Nanobody substitutions against a streptococcal DUF1398 protein

The site on this DUF1398 domain-containing protein from Streptococcus poses a mixed chemical problem. Its strands present small, hydroxyl-bearing and aromatic side chains, with a hydrophobic loop and acidic residues nearby. A binder must cover the nonpolar patches without burying unpaired polar groups.

Target sequence: MLNIIDIQKAHETFTGPDFPKLIQAFKEMGMVANTVSLEKGLVTYTDLVGDFVQQTGYQVHTLIALQADKEQAQADLKAHQSGQTTFPTFCEDMAKSGIAYWTIDLEAMTCTYYGQNDKAVMIENIQESNVIIKEKMICH

Starting nanobody: EVQLVESGGGLVQAGESLRLSCAASGSTFPSLVMGWYRQPPGKQREGVAAIRSRGKAEYAESVKGRFAISKANAKNTVYLQMNSLRPEDTAVYYCKVARPLNLYWGQGTQVTVSS

Predicted starting complex, target first:
């Protein structure tokens, strides 16, 4: 069973460029997915048997666009990943581009961004592309 | 919207088998976990088995080796094969589907295992 205190501690420990380490910590807890809903202002954590724990997430001020703009969403994601925007700004940017929620699937190692119609808008591979982790995984 | 319909319950003798089915209306996509819970008479509902989107399964210790969960994506259906049934397996069995933001439950199907 997931414990919200352990989840919060992991968030405090592994932020920003340590995102792959955060993913590994979540896997070790028995988490299979987490979902950030901009529409609901919630973060949902799903365990191995499909039970949830939830906490309050960032509350966007922007109405989520009905039509997703994939190209703008991809640009804003790259800007956030390069450190150009704060998390609140990223959330507002995603809402403007029609992203309602995103799910990190820890088994597939993907982050999928969904519009209001539950249609996938873009998919990001969550790789150990950080130099430290990738170097340990490259043996060819 | 997802609607779940269970079938395959009934009365059987100890040692026999049953196969439960749970059909999901519409798409199970995006579904994270599908599973089975049971509520024995006078007890709290408990987890039985779960299958993740990529096919990995989890089982309660009490059913491990006797029960097998599987899914047929083309039919939007999850199954529970229950072998070597015991009187303590008597319960209402519920299908559960976890999507990113919502949990869905079936109506339940009764399984009764007599001595």
């Amino acid at each position: 069973m997931l414990n919200i205190i352990d989840i919060q501690k992991a968030h405090e420990t592994f932020t920003g460029p340590d995102f792959p380490k955060l993913i590994q910590a979540f896997k070790e807890m028995g988490m299979v997915a987490n979902t950030v809903s901009l529409e609901k202002g919630l973060v949902t954590y799903t365990d191995l048997v499909g039970d949830f724990v939830q906490q309050t997430g960032y509350q966007v001020h922007t109405l989520i666009a009905l039509q997703a703009d994939k190209e703008q969403a991809q640009a804003d994601l790259k800007a956030h990943q390069s450190g150009q925007t704060t998390f609140p700004t990223f959330c507002e940017d995603m809402a403007k581009s029609g992203i309602a929620y995103w799910t990190i699937d820890l088994e597939a190692m993907t982050c999928t961004y969904y519009g209001q119609n539950d249609k996938a808008v873009m998919i990001e591979n969550i790789q150990e592309s950080n130099v430290i982790i990738k170097e340990k995984m490259i043996c060819h | 919207e997802v609607q779940l319909v269970e079938s395959g319950g009934g009365l059987v003798q100890a040692g026999e088998s049953l196969r439960l089915s749970c059909a999901a209306s519409g798409s199970t996509f995006p579904s994270l976990v599908m599973g089975w819970y049971r509520q024995p008479p006078g007890k709290q509902r408990e987890g039985v088995a779960a299958i993740r989107s990529r096919g990995k399964a989890e089982y309660a210790e009490s059913v491990k080796g006797r029960f097998a969960i599987s899914k047929a994506n083309a039919k939007n259906t999850v199954y529970l094969q229950m072998n070597s049934l015991r009187p303590e397996d008597t319960a209402v069995y519920y299908c559960k589907v976890a999507r990113p933001l919502n949990l869905y439950w079936g109506q339940g199907t009764q399984v009764t295992v007599s001595s």

All structures and outcomes here are computed, with binding judged from predicted interfaces rather than measured. Numbering runs sequentially along each chain and follows no antibody scheme.

Initially, the binder's Val33, Ala50, Glu58 and Ala98 lie against the target's Leu48–Gly50 turn. Its Lys96 pairs with target Asp51, its Arg52 pairs with target Glu107, and its CDR3 tip covers neighbouring strands. Each trial modifies the best design so far, the incumbent, and is compared with it.

Trial 1 changes Arg54 to Phe in CDR2 and Lys96 to Asn in CDR3, and is expected to reduce affinity greatly. In the incumbent, Arg54 rests against target Glu107 and Ala108, while Lys96 supplements its salt bridge with hydrogen bonds to the backbone of target Val49 and Gly50. The variant cannot be placed reliably. Short, neutral asparagine probably cannot replace the lysine, although the phenylalanine may share responsibility.

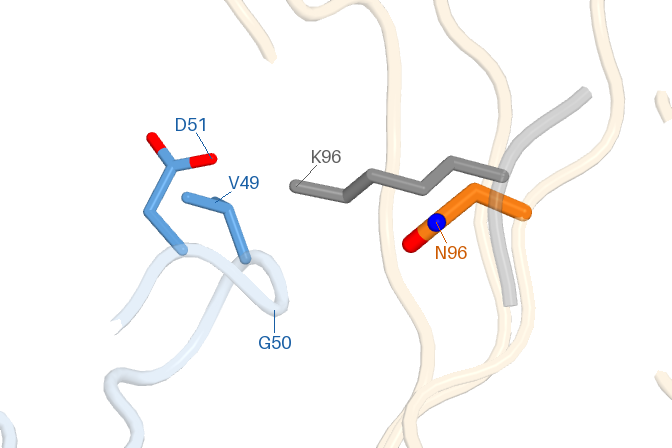
Lys96 to Asn beside target Val49, Gly50 and Asp51, with the old side chain gray, the new one orange and target residues blue. Only one of the repeated predictions is pictured each time, with dashes for its possible hydrogen bonds; a bond that most other predictions lack is treated as absent in the text.

Trial 2, Ala50 to Tyr in CDR2 with Ala98 to Tyr in CDR3, is predicted to be strongly deleterious. The alanines sit against target Val49 and Gly50, respectively, and no dependable binding arrangement emerges with the tyrosines. Glycine lets a partner approach the backbone closely, so a ring at position 98 plausibly lacks room, and the same may hold at 50.

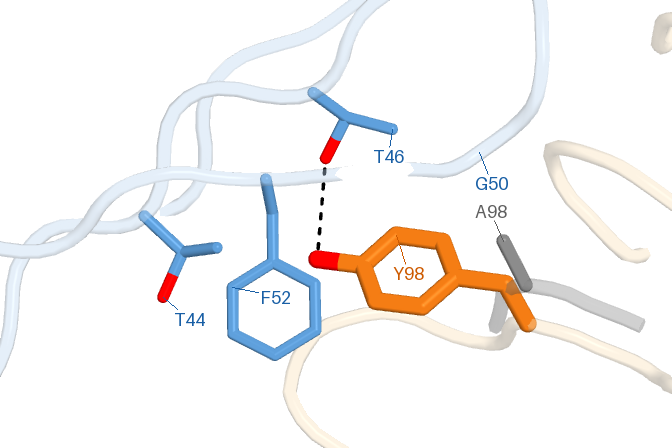
Ala98 to Tyr, with target Thr44, Thr46, Gly50 and Phe52.

In trial 3, the CDR3 substitutions Pro100 to Val and Leu103 to Phe are expected to reduce affinity sharply. Proline lies on target Thr35 and Tyr101; valine keeps the tyrosine contact, reaches target Thr103 and forms a backbone hydrogen bond with Thr35. Phenylalanine, like leucine, meets target Phe52. However, binder Lys96 loses part of its hold on the turn and Glu58 leaves target Leu48, suggesting that the new side chains unsettle the wider fit.

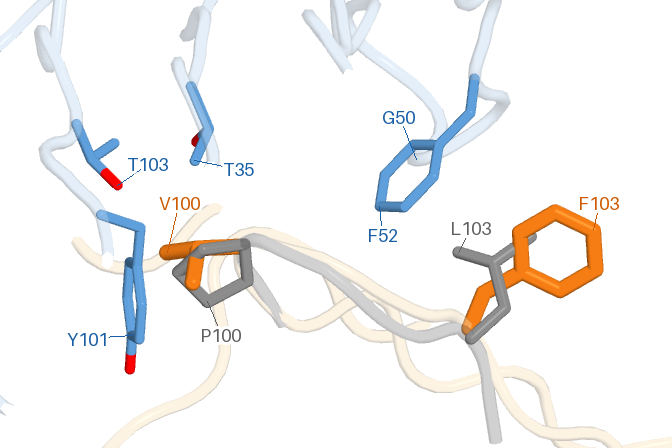
Pro100 to Val and Leu103 to Phe, with target Thr35, Phe52, Tyr101 and Thr103.

Trial 4 combines Leu32 to Val in CDR1 with Asn102 to Val in CDR3, and is predicted to be highly deleterious. Position 32 still contacts target Ala33 and Thr46, and position 102 remains marginal. Binder Ser53 gains a hydrogen bond to target Asp105, but those from binder Tyr37 to target Asp51 and from Lys96 to the Gly50 backbone disappear. The local contacts do little to explain so large a decline.

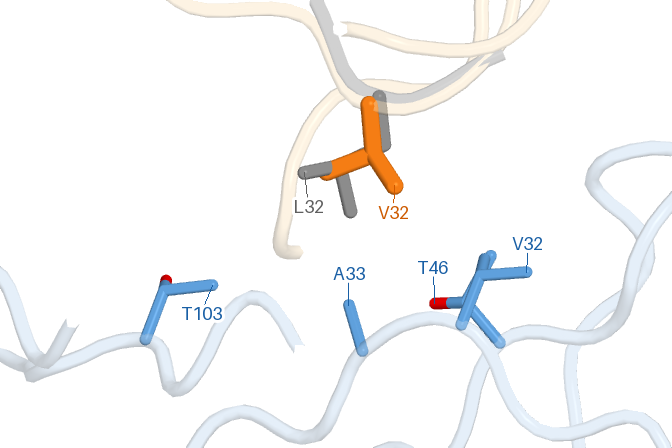
Leu32 to Val, with target Val32, Ala33, Thr46 and Thr103.

With Leu32 to Gln and Pro100 to Thr, trial 5 is expected to reduce affinity substantially. Both original residues supply nonpolar contact with the target strands, and the variant's placement is uncertain. Burying polar groups there may be costly, as may losing proline's rigidity. The starting design remains the incumbent.

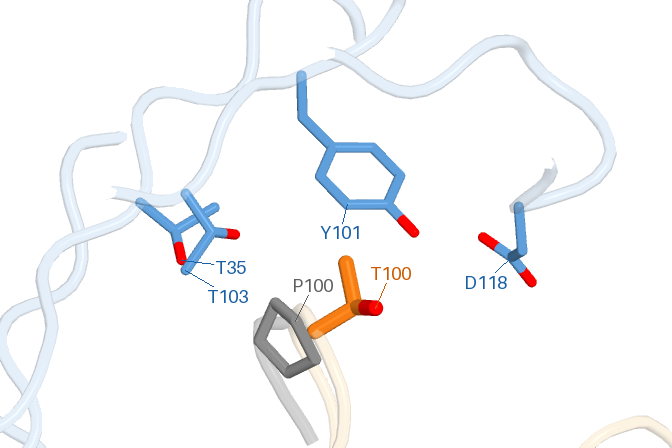
Pro100 to Thr, laid onto the earlier design's pose, with target Thr35, Tyr101 and Thr103.

Trial 6 introduces Pro30 to Asn in CDR1 and Arg99 to Lys in CDR3, a pair expected to enhance affinity. Where proline has no consistent contact, asparagine hydrogen-bonds to target Tyr101 and lies against Tyr114. Arginine only grazes target Phe52 and Asp118, whereas lysine forms a salt bridge with Asp118. Each new side chain finds a complementary partner, so either could contribute. Both carry forward in the new incumbent.

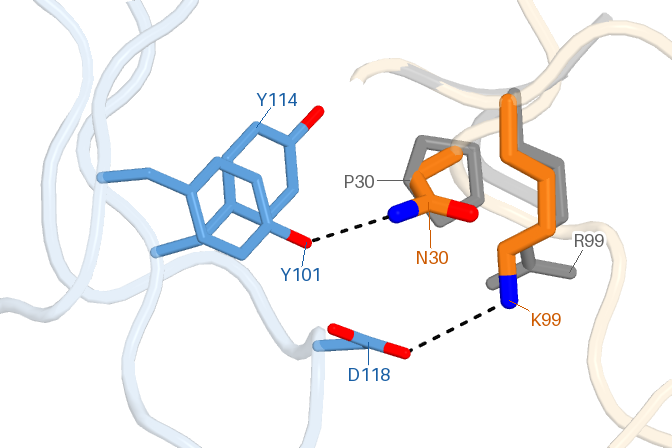
Pro30 to Asn and Arg99 to Lys, with target Tyr101, Tyr114 and Asp118.

Trial 7 makes the substitutions Arg54 to Ser, Ala98 to Gly and Leu101 to Pro, and is predicted to be severely deleterious. Serine gives up target Ala108, and glycine gives up target Gly50. Proline abandons leucine's patch on target Thr35, Ser37 and Tyr101 for contact with Lys40 and a backbone hydrogen bond to Gln54. Binder Val33 also leaves target Leu48. Despite some new contacts elsewhere, the altered flexibility of CDR3 may seat the binder less well.

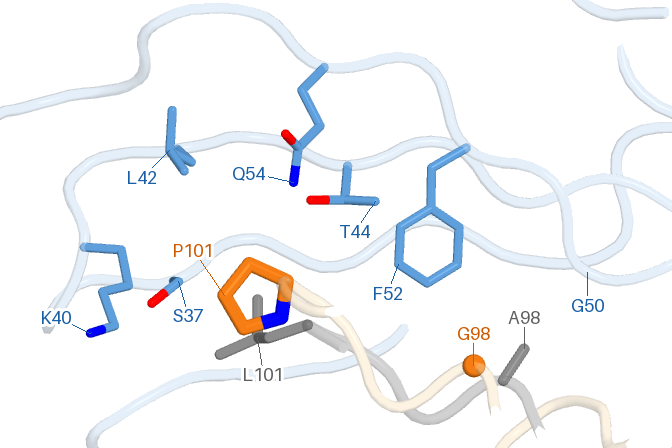
Leu101 to Pro and Ala98 to Gly, with target Ser37, Lys40, Gly50 and Gln54.

In trial 8, Lys99 to Tyr with Leu101 to Thr is predicted to be neutral. Tyrosine forfeits the salt bridge to target Asp118 and finds no lasting partner. Threonine leaves leucine's patch but hydrogen-bonds to target Lys40, as does binder Asn102, and makes a backbone hydrogen bond with target Gln54. These polar gains may offset the losses. Neither substitution is kept.

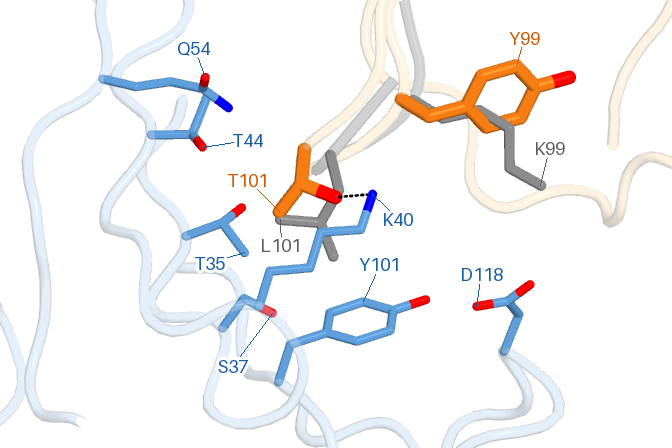
Leu101 to Thr and Lys99 to Tyr, with target Lys40, Gln54, Tyr101 and Asp118.

Trial 9, Lys56 to Arg in CDR2 plus Asn102 to Phe, is expected to reduce affinity. Arginine turns a glancing contact with target Glu107 into a salt bridge, but binder Arg52 loses its packing against that glutamate. Phenylalanine merely brushes target Lys40 and Phe52. The arginines may compete for one carboxylate, while the ring adds hydrophobic surface with little to cover.

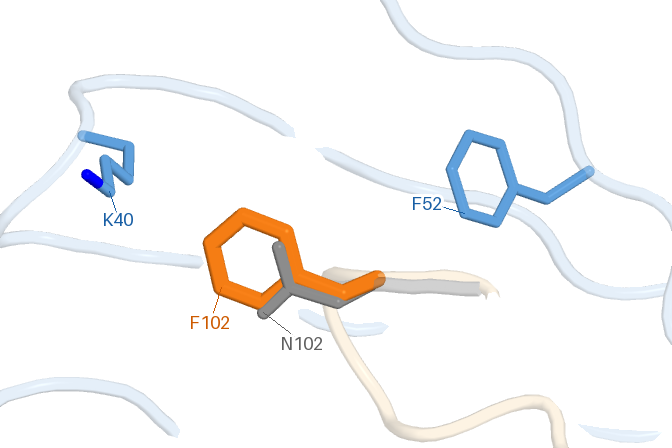
Asn102 to Phe, with target Lys40 and Phe52.

Trial 10 reverts Asn30 to Pro and adds Val33 to Ile and Pro100 to Gly, which together are predicted to be strongly deleterious. No trustworthy complex is obtained. The reversion removes the amide that engages target Tyr101, but the starting design docks without it. Crowding at the target's turn by isoleucine, or loosening of CDR3 by glycine, may therefore matter more.

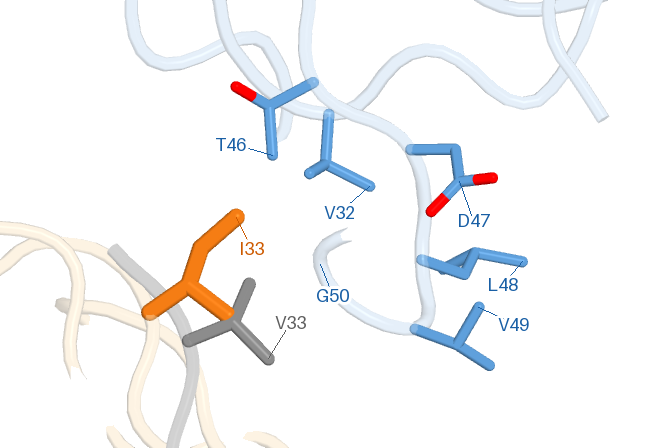
Val33 to Ile, with target Leu48, Val49 and Gly50.

For trial 11, Pro100 to Tyr and Leu103 to Asn are expected to reduce affinity markedly. Tyrosine retains proline's partners, adds target Thr103 and Tyr114, and hydrogen-bonds to the latter. Asparagine stays on target Phe52 and bonds to the Gly50 backbone. Binder Lys99 loses its salt bridge and Phe29 leaves target Lys119. The added contacts evidently do not compensate, perhaps because the ring strains the loop or an amide suits Phe52 poorly.

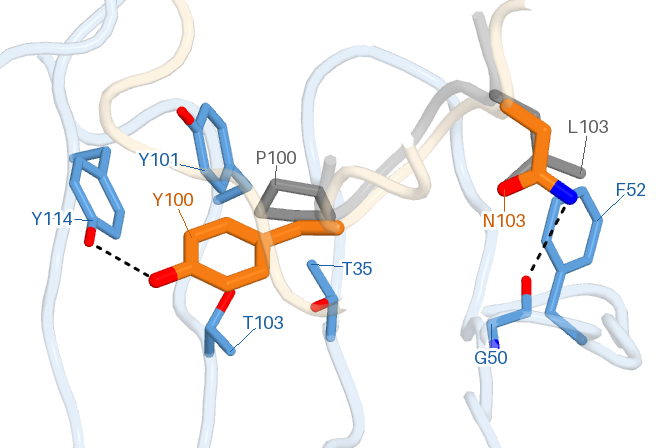
Pro100 to Tyr and Leu103 to Asn, with target Gly50, Phe52, Tyr101 and Tyr114.

Trial 12 pairs Arg54 to Gly with Leu103 to Ile and is predicted to be beneficial. Glycine relinquishes target Ala108, while isoleucine preserves the contact with target Phe52. Binder Tyr37 loses its hydrogen bond to target Asp51, and Phe29 leaves target Asp118. The contacts offer no explanation for the gain, though glycine might ease the CDR2 turn or isoleucine fit the ring better. This variant becomes the incumbent.

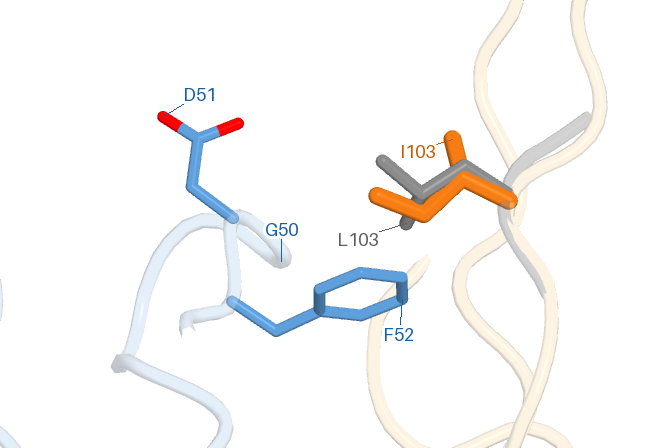
Leu103 to Ile, with target Gly50, Asp51 and Phe52.

Trial 13 alters CDR2 through Arg52 to Thr, Ser53 to Arg and Lys56 to Thr, and is expected to enhance affinity. Thr52 keeps arginine's contacts with target Val32, Leu48 and Glu107, exchanging the salt bridge for a hydrogen bond. Thr56 also hydrogen-bonds to Glu107, which lysine only skims. Arg53 stays peripheral, near target Asp105 and Tyr114, and binder Leu32 gains target Thr103. Short hydroxyl side chains may hold the glutamate with less loss of freedom than long basic ones. All three substitutions join the incumbent.

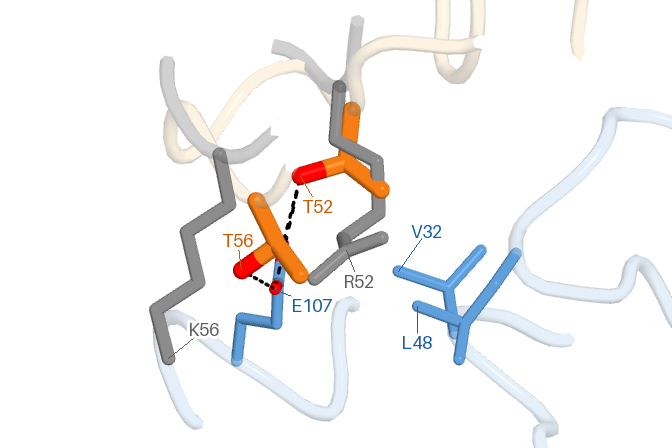
Arg52 to Thr and Lys56 to Thr, with target Val32, Leu48 and Glu107.

In trial 14, Thr28 to Ile and Phe29 to Ala in CDR1, together with Gly54 to Ser, are predicted to be neutral. Neither CDR1 position engages the target consistently before or after. Serine settles against target Glu107, while binder Thr52 loses target Leu48, possibly an even exchange. Serine's tolerance here suggests that the CDR3 changes drive the decline in trial 7. The incumbent stands.

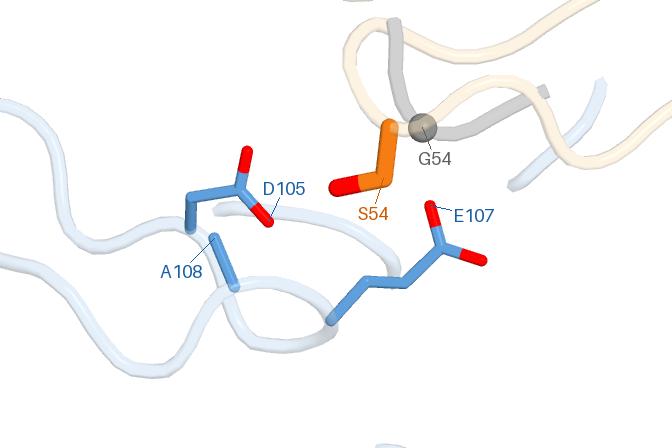
Gly54 to Ser, with target Asp105, Glu107 and Ala108.

Trial 15, Pro100 to Ala with Leu101 to Tyr, is expected to leave affinity about unchanged. Both positions lose target Thr35, though alanine still touches target Tyr101. The new tyrosine spans target Ser37, Lys40, Thr44 and Tyr101 and forms a backbone hydrogen bond with Gln54. Binder Ser27 and Phe29 gain contact with target Asp118, while Lys96 loses its bond to target Val49. Proline thus appears replaceable in this pairing, but neither substitution is retained.

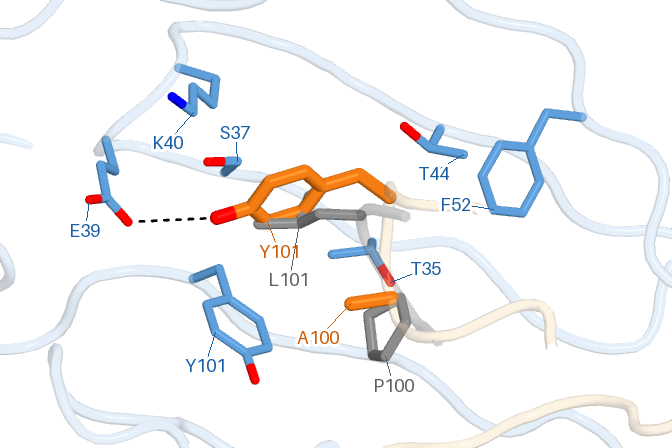
Leu101 to Tyr and Pro100 to Ala, with target Thr35, Ser37, Lys40, Thr44 and Tyr101.

The best design overall comes from trial 13. It carries Asn30, Thr52, Arg53, Gly54, Thr56, Lys99 and Ile103, has a confidently modelled interface, and is predicted to bind far better than the start.

Final nanobody: EVQLVESGGGLVQAGESLRLSCAASGSTFNSLVMGWYRQPPGKQREGVAAITRGGTAEYAESVKGRFAISKANAKNTVYLQMNSLRPEDTAVYYCKVAKPLNIYWGQGTQVTVSS

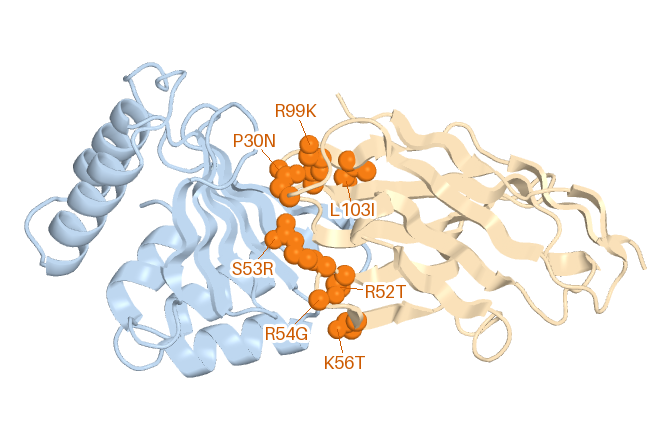
The final complex, with the target pale blue, the binder pale orange and side chains that differ from the start as orange spheres.

Because every trial combines substitutions, individual preferences remain inferences. The predictions favor compact nonpolar residues against the target's Leu48–Gly50 turn, namely binder Val33, Ala50 and Ala98, with Lys96 engaging the turn's backbone and target Asp51. Over the strands, they favor leucine at binder position 32, proline or perhaps alanine at 100, and an aliphatic residue at 103, preferably isoleucine, against target Phe52. Binder position 101 is more accommodating, accepting leucine, threonine or tyrosine in the combinations tried.

Around this core, the predictions favor an amide at binder position 30 for target Tyr101, hydroxyls at 52 and 56 for target Glu107, and a small residue at 54. Lysine at 99 complements target Asp118, although that salt bridge appears expendable when other contacts form. They disfavor bulk against the turn, shortening Lys96, polar replacements at 32 or 103, and crowding Glu107 with arginines. An extra contact is a poor reason to keep a substitution that unsettles the rest of the interface.